The target was hydroxymyristoyl-ACP dehydratase from a Gammaproteobacteria bacterium.

Target sequence: MVNDSVNLRVAVSHPCFPGHFPGNPIVPGVVILDMVTENILARYPGCRISGFPKVKFLSPLSPDIEFLLTWEERPDGDIDFYCDTENLRLVQGRIRLDKTR

Starting nanobody, numbered sequentially along the chain: QVQLQESGGGLVQAGSSLRLACAATGSDFPLDLMGWYRQAPGKQRGMVAIIIIDGFTLYADSVKGRFTISRDNAKNTVYLQMNSLKPEDTATYYCHAREMEPNGDEYKVKIYWGQGTQVTVSS

Structure prediction before any mutation:
């Protein structure tokens, strides 16, 4: 069962776009994973991420394209997450949380 | 298992420079991302700068134009050149690395942290 969701986008003004891929701006996977982490951890105070047991990148994300982050808690305490545009799955994976903070 | 060894911290006056280094050993797969985070007393650990293996960099707004991150992929070492230091830069600086292990059509991402090196900037 989906636990929660949030709509996100990366503005064209974001520093990941200028100078890196002129004429072909694409959000790097590292930026998407950082957004996923930040938004999920906001709902889990006292936790930090200890890793991603799996991540699959399926489609590139362009500037200003809105996507939906959804996630659900697993019985083992890991979190499954999914990032989708209206038309495409961008990335899916699993986050492992450490509750020692 | 990846181990991160930090160096270069210290006590300096405002306006001074410091250079942090962090060497990674024991990786079996590429370290896709290396970087620096910092934590001041009573605050959450926050990103300072990251650099990915293809050279893309990202900086916190508070350090842009003053700090420069670089990496030597042959040595698995990341550097942070910190210029024009301010008292607000006082924190424990932690090296951070991500190891991207291929697993079929997926990745297993392992996250590593250094023990931290103290940077103290006096006014």

All structures and changes in binding described here were predicted by a computer model, and none was measured.

The first design, D54M+Y107W, ranked worse than the starting nanobody. It replaced an acid in CDR2 with a flexible hydrophobic side chain and enlarged an aromatic ring in CDR3. Neither sequence could be placed reliably on the target, so there were no contacts to explain the drop, and the starting sequence remained the parent.

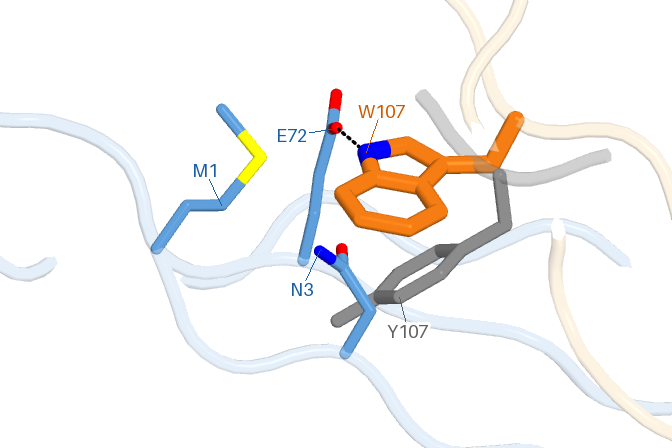
Y107W near target Met1, Asn3 and Glu72, with the old binder overlaid on the new pose; in the close-ups the old side chain is gray, the new one orange and the target's residues blue. In every panel, a dashed line is a polar contact in that particular model; the text goes by what most predictions agree on, which may be fewer bonds.

V109F also ranked worse and was dropped. It put a large ring in place of a small, branched CDR3 side chain. The binding position was again uncertain both before and after, which left the cause unknown.

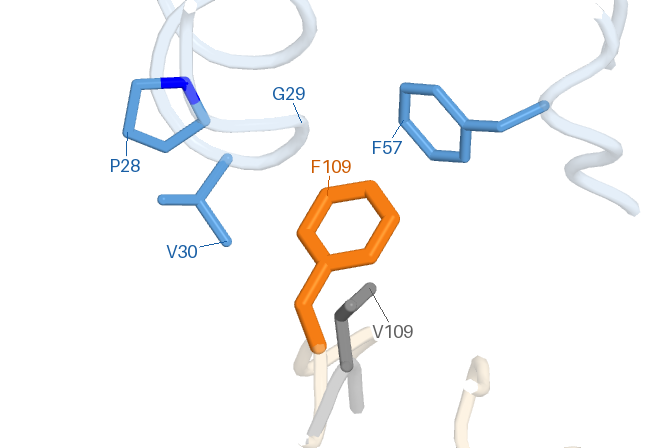
V109F near target Pro28, Gly29, Val30 and Phe57, with the old binder overlaid on the new pose.

With L33I, in CDR1, the modelled interface improved greatly. The nanobody now settled into a well-defined position, with its Ile33 resting against Val30 on a target helix. Two aliphatic side chains make a natural pair, but leucine is just as hydrophobic as isoleucine, so this contact alone did not explain the size of the gain. The different branching may have tipped a marginal arrangement into place. This design became the parent.

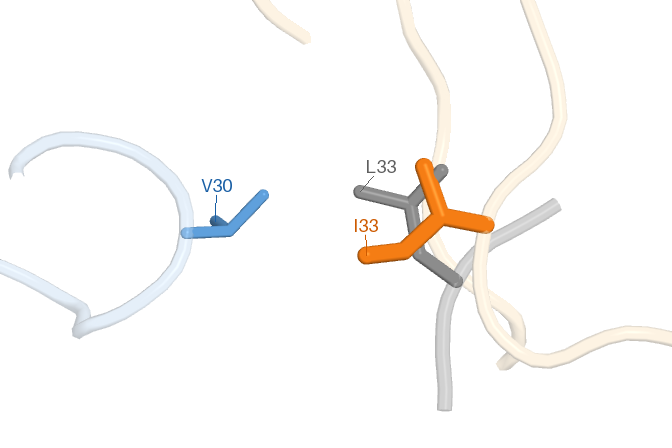
L33I beside target Val30.

F56L+D105G was predicted to destabilize the complex severely. In the parent, the CDR2 ring of Phe56 lay against target Cys16, His20, Val30 and Val31, while Asp105 in CDR3 formed a salt bridge with target Lys56. Leucine offers less surface than a ring, and glycine removes the charge and loosens the backbone. The model could no longer dock the nanobody convincingly. Either change could have been responsible, and neither was kept.

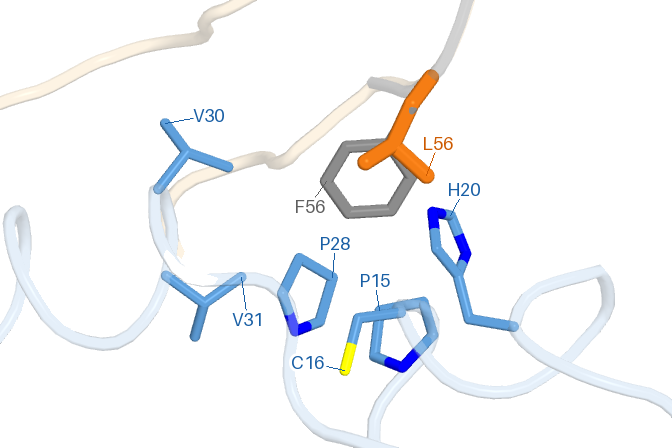
F56L overlaid on the earlier design's pose, among target Pro15, Cys16, His20, Pro28, Val30 and Val31.

Y107Q ranked far worse than the parent. Tyr107 in CDR3 had made a backbone-to-backbone hydrogen bond with Val55 on a target strand and had leaned against target Phe57. With glutamine there, no dependable binding position remained. Glutamine can make the same backbone bond in principle, so the likelier loss was the aromatic ring, which may have held this stretch of CDR3 against the strand. Tyrosine stayed.

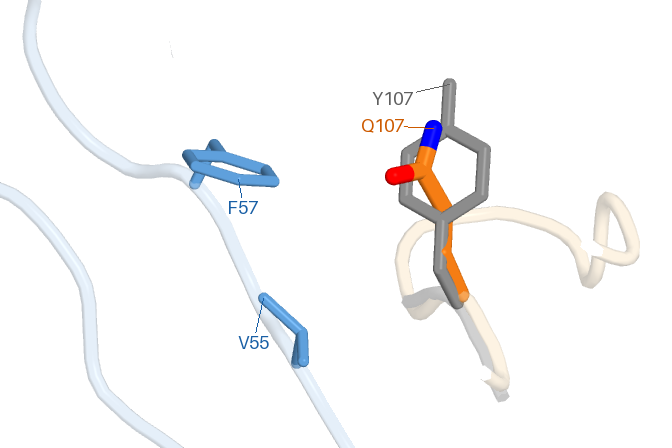
Y107Q next to target Val55 and Phe57.

D105N+E106I was expected to reduce affinity sharply and was discarded. The parent's Asp105 had paired with target Lys56, and its Glu106 had touched both Lys54 and Lys56. The changes removed both negative charges from a part of CDR3 facing these lysines, and the placement of the nanobody became uncertain. Lost charge complementarity was a plausible cause, as was a branched hydrophobic residue in polar surroundings, but the two changes could not be separated.

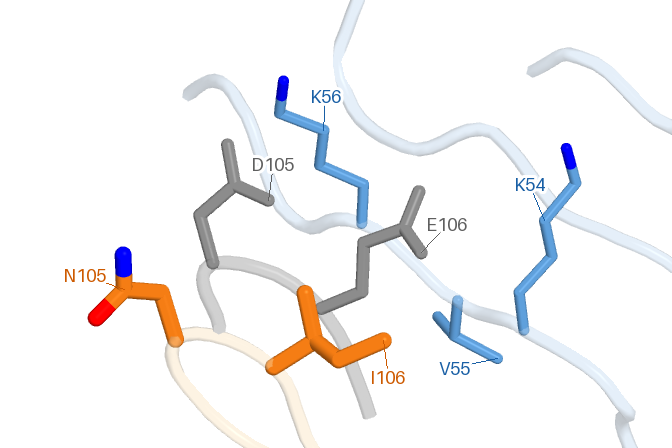
D105N+E106I overlaid on the earlier design's pose, beside target Lys54, Val55 and Lys56.

R98L, in CDR3, was expected to enhance affinity. Arg98 had formed a salt bridge with target Asp34, whereas Leu98 only grazed target Val30, Leu33 and Asp34. The nanobody shifted, however. Its Ile33 now reached Asp34, and its framework Tyr37 gained hydrogen bonds to that residue's side chain and backbone. Framework Gln44 meanwhile lost its bonds to the backbone of target Leu41, Tyr44 and Gly46.

The gain probably came from this reseating more than from the leucine's own contacts. Removing a long, charged side chain may have let the nanobody fit the partly hydrophobic helix better, with Tyr37 supplying a polar partner for Asp34. The new parent carried Ile33 and Leu98.

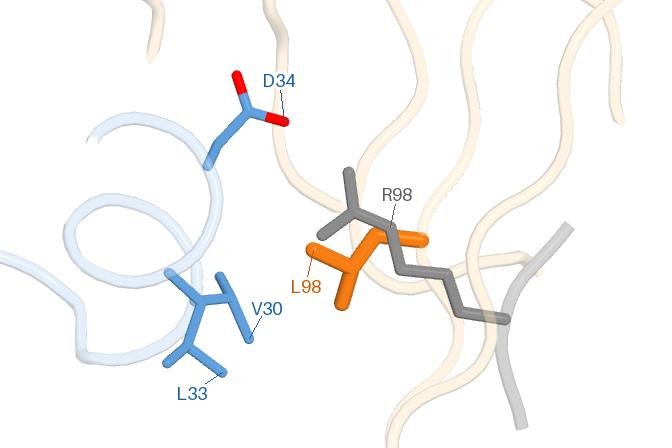
R98L facing target Val30, Leu33 and Asp34.

The modelled interface deteriorated badly with I111Y. Ile111 in CDR3 had nestled against target Thr37, Ser50, Gly51 and Phe52, and its backbone had bonded to that of Ser50. Tyrosine still touched much of this patch and reached Ile49, but it lost the backbone bond and the contact with Gly51. The ring was probably too bulky to let the two backbones stay close. New contacts from binder Asp54 to target His20 and from binder Glu106 to target Lys54 did not compensate, so the parent was unchanged.

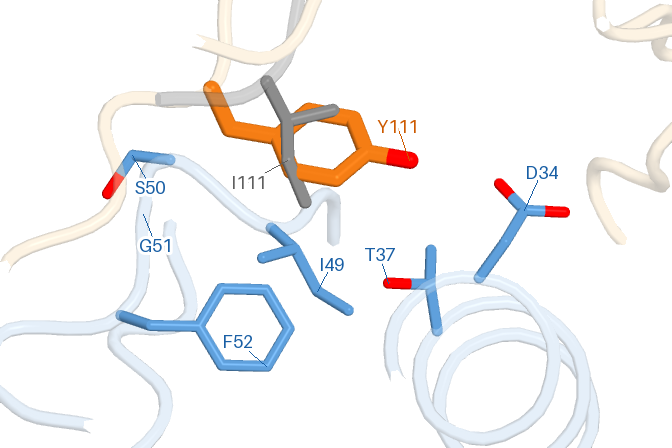
I111Y among target Asp34, Thr37, Ile49, Ser50, Gly51 and Phe52.

V109R was predicted to destabilize the complex strongly and was not kept. The parent's Val109 had both touched target Phe52 and hydrogen-bonded to it backbone to backbone. Valine favors an extended conformation and suits a nonpolar neighbor, whereas arginine brings length and a charge that is costly to bury. That mismatch may be why the model found no reliable arrangement for this design.

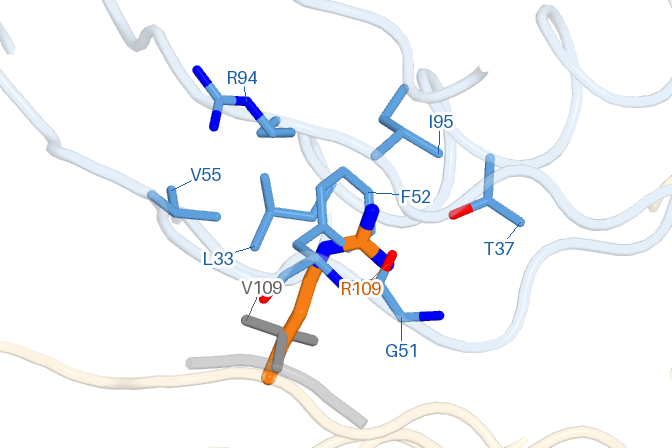
V109R overlaid on the earlier design's pose, near target Leu33, Thr37, Gly51, Phe52, Val55, Arg94 and Ile95.

I33M+D105N ranked about level with the parent, which was retained. Met33 touched target Val30 and Asp34 just as isoleucine had, while Asn105 gave up the salt bridge and only brushed target Lys56. Binder Ile52 also gained contact with target Val30, and binder Ile111 with target Ile49. Unless gains masked a loss, position 33 accepted another hydrophobic shape and the Asp105 salt bridge was dispensable. That cast some suspicion on E106I in the earlier pair, though the parent had changed since then.

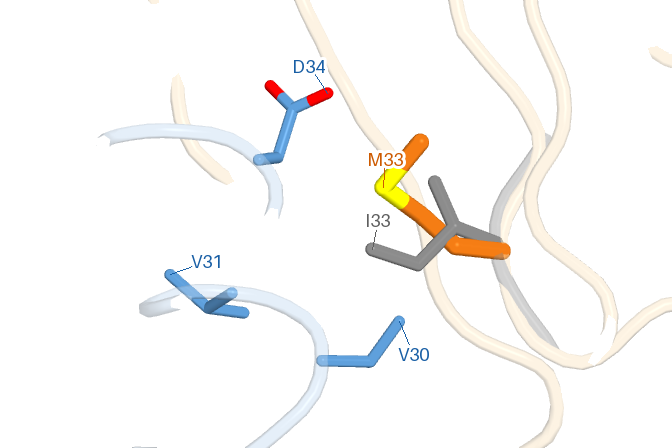
I33M beside target Val30, Val31 and Asp34.

I111A left predicted affinity essentially unchanged. Alanine lost isoleucine's contacts with target Thr37, Gly51 and Phe52, but it touched Ile49 and Ser50 and preserved the backbone bond to Ser50. Elsewhere, binder Leu98 settled more firmly against target Leu33 and Asp34, and binder Leu58 met target His14. Together with the tyrosine result, this suggested that backbone pairing mattered more here than side-chain surface. The parent kept Ile111.

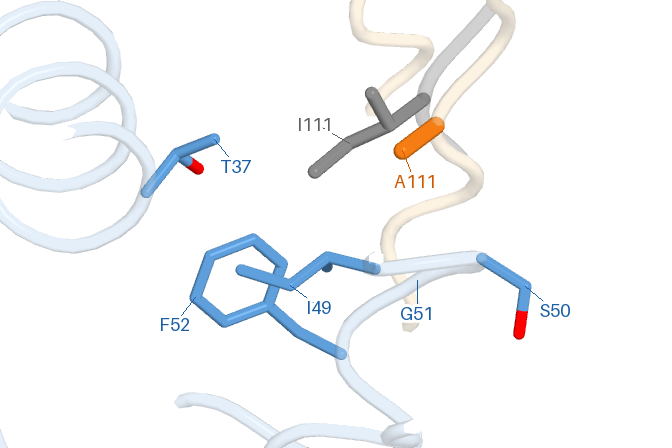
I111A against target Thr37, Ile49, Ser50, Gly51 and Phe52.

With I111L, the modelled interface again neither improved nor deteriorated appreciably. Leucine preserved all of isoleucine's contacts, including the Ser50 backbone bond, and added target Ile49, while framework Trp113 came to rest on target Thr37. The extra contacts brought no clear benefit, consistent with a position that accepted small or medium aliphatic residues as long as the backbones stayed paired. The change was not carried forward.

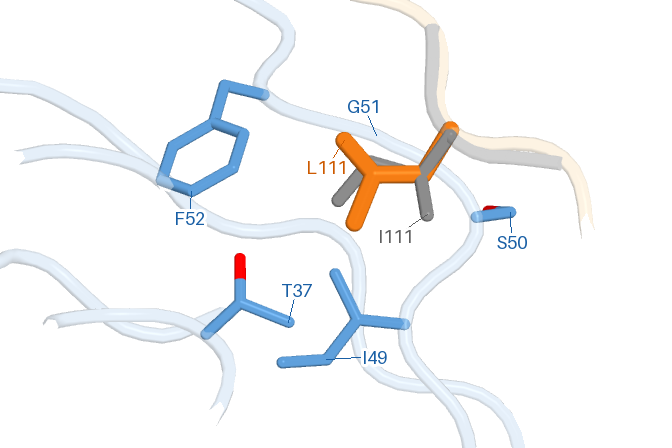
I111L against target Thr37, Ile49, Ser50, Gly51 and Phe52.

I50F, in CDR2, was expected to reduce affinity. Phenylalanine touched the same target residues as isoleucine, Val31 and Asp34, and there were new contacts from binder Ile52 to target Val30 and from binder Leu58 to target His14. However, framework Tyr37 lost its hydrogen bond to the backbone of target Asp34, and the backbone of framework Met47 lost its bond to target Glu38. The larger ring probably nudged the framework away from the helix. Ile50 stayed.

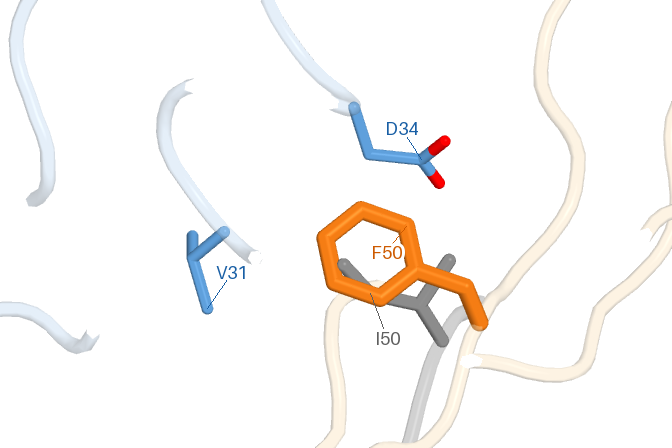
I50F beside target Val31 and Asp34.

I33L+I111A was predicted to stabilize the complex and became the parent. The restored leucine touched target Val30 and Asp34 as isoleucine had. Ala111 again traded isoleucine's wider contacts for Ile49 and Ser50 while holding the backbone bond. Binder Leu98 pressed more closely on target Leu33 and Asp34, and Trp113 gained contact with target Thr37.

Since I111A alone had been neutral, the return to leucine appeared to supply the gain, at least alongside Ala111, although its own contacts did not show why. The early advantage of isoleucine at position 33 therefore seemed to depend on the rest of the sequence.

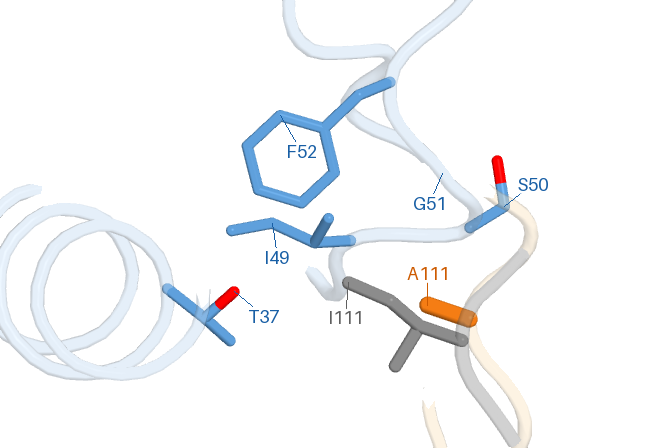
I111A with target Thr37, Ile49, Ser50, Gly51 and Phe52 drawn around it.

V109D ranked far worse and was set aside. In the parent, Val109 still lay against target Phe52 and paired with its backbone, but the aspartate design had no trustworthy docking position. Aspartate is charged and a poor strand former. With both charges disfavored here, and phenylalanine unhelpful in the starting sequence, the site seemed to prefer a compact nonpolar residue.

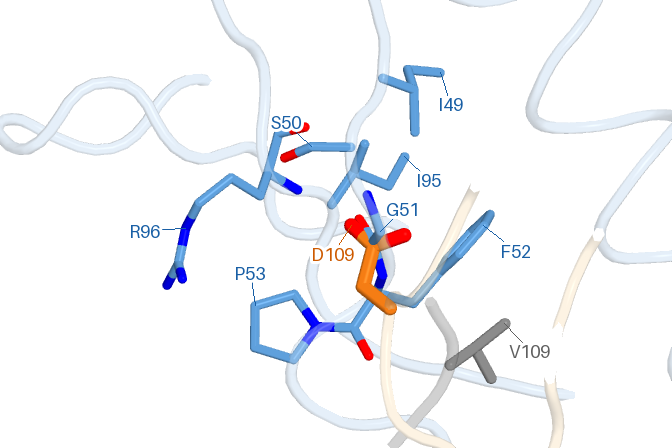
V109D overlaid on the earlier design's pose, near target Ile49, Ser50, Gly51, Phe52, Pro53, Ile95 and Arg96.

With D54N+L98W, the modelled interface deteriorated sharply. Asp54 had hydrogen-bonded to target His20, which asparagine merely skimmed. Trp98 kept leucine's contacts with target Val30, Leu33 and Asp34 and extended to Phe52. Around it, binder Leu33 lost contact with target Asp34, and binder Tyr37 lost both its bond to the Asp34 backbone and its contact with Glu38. Framework Arg45 also ended up near the like charge of target Arg48. The bulky indole may have levered the nanobody out of its seat, but the lost His20 bond could have contributed too. Neither change was kept.

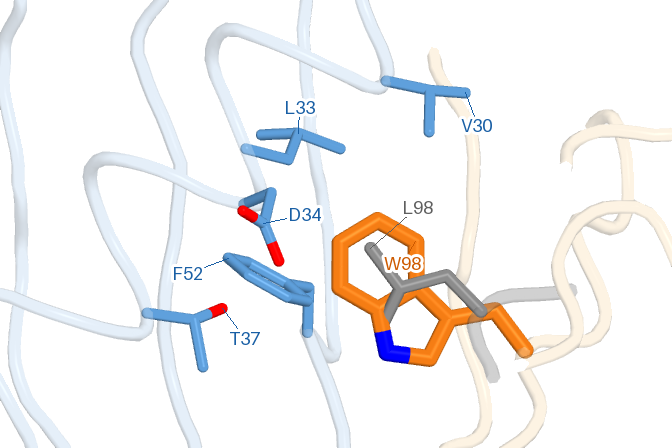
L98W among target Val30, Leu33, Asp34, Thr37 and Phe52.

The best design overall was thus the one produced by I33L+I111A. With position 33 back to leucine, it differed from the start only by R98L+I111A, yet it ranked far better and had a confidently predicted interface.

Best design: QVQLQESGGGLVQAGSSLRLACAATGSDFPLDLMGWYRQAPGKQRGMVAIIIIDGFTLYADSVKGRFTISRDNAKNTVYLQMNSLKPEDTATYYCHALEMEPNGDEYKVKAYWGQGTQVTVSS

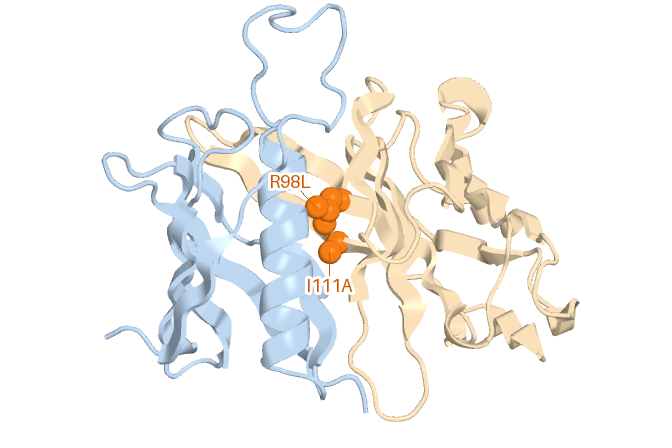
The whole final complex, with the target pale blue, the binder pale orange and the side chains that differ from the start shown as orange spheres.

The predictions favored a binder that ran CDR3 along the target's strand residues, pairing the backbones of binder Tyr107, Val109 and Ala111 with target Val55, Phe52 and Ser50, respectively. They favored tyrosine at 107 against target Phe57, compact nonpolar valine at 109, and a small or medium aliphatic residue at 111. Acidic residues at 105 and 106 complemented target Lys56, although the salt bridge from 105 appeared optional.

On the target helix, the favored side chains were hydrophobic and moderate in size: binder Leu33, Ile50 and Leu98 around target Val30, Val31, Leu33 and Asp34, with isoleucine or methionine also workable at 33. Binder Tyr37 and His96 supplied hydrogen bonds to Asp34, and framework Gln44, Met47 and Trp113 extended the interface along the helix. In CDR2, Phe56 against target Pro28 and Val31 and Asp54 bonded to target His20 seemed worth keeping, though neither was changed alone.

The predictions argued against charge at 109, glutamine at 107, arginine at 98, stripping both acids from 105 and 106, and large rings at 50, 111 and probably 98. Extra bulk tended to add contacts while costing hydrogen bonds to the target's backbone, and the model favored the designs that kept those bonds.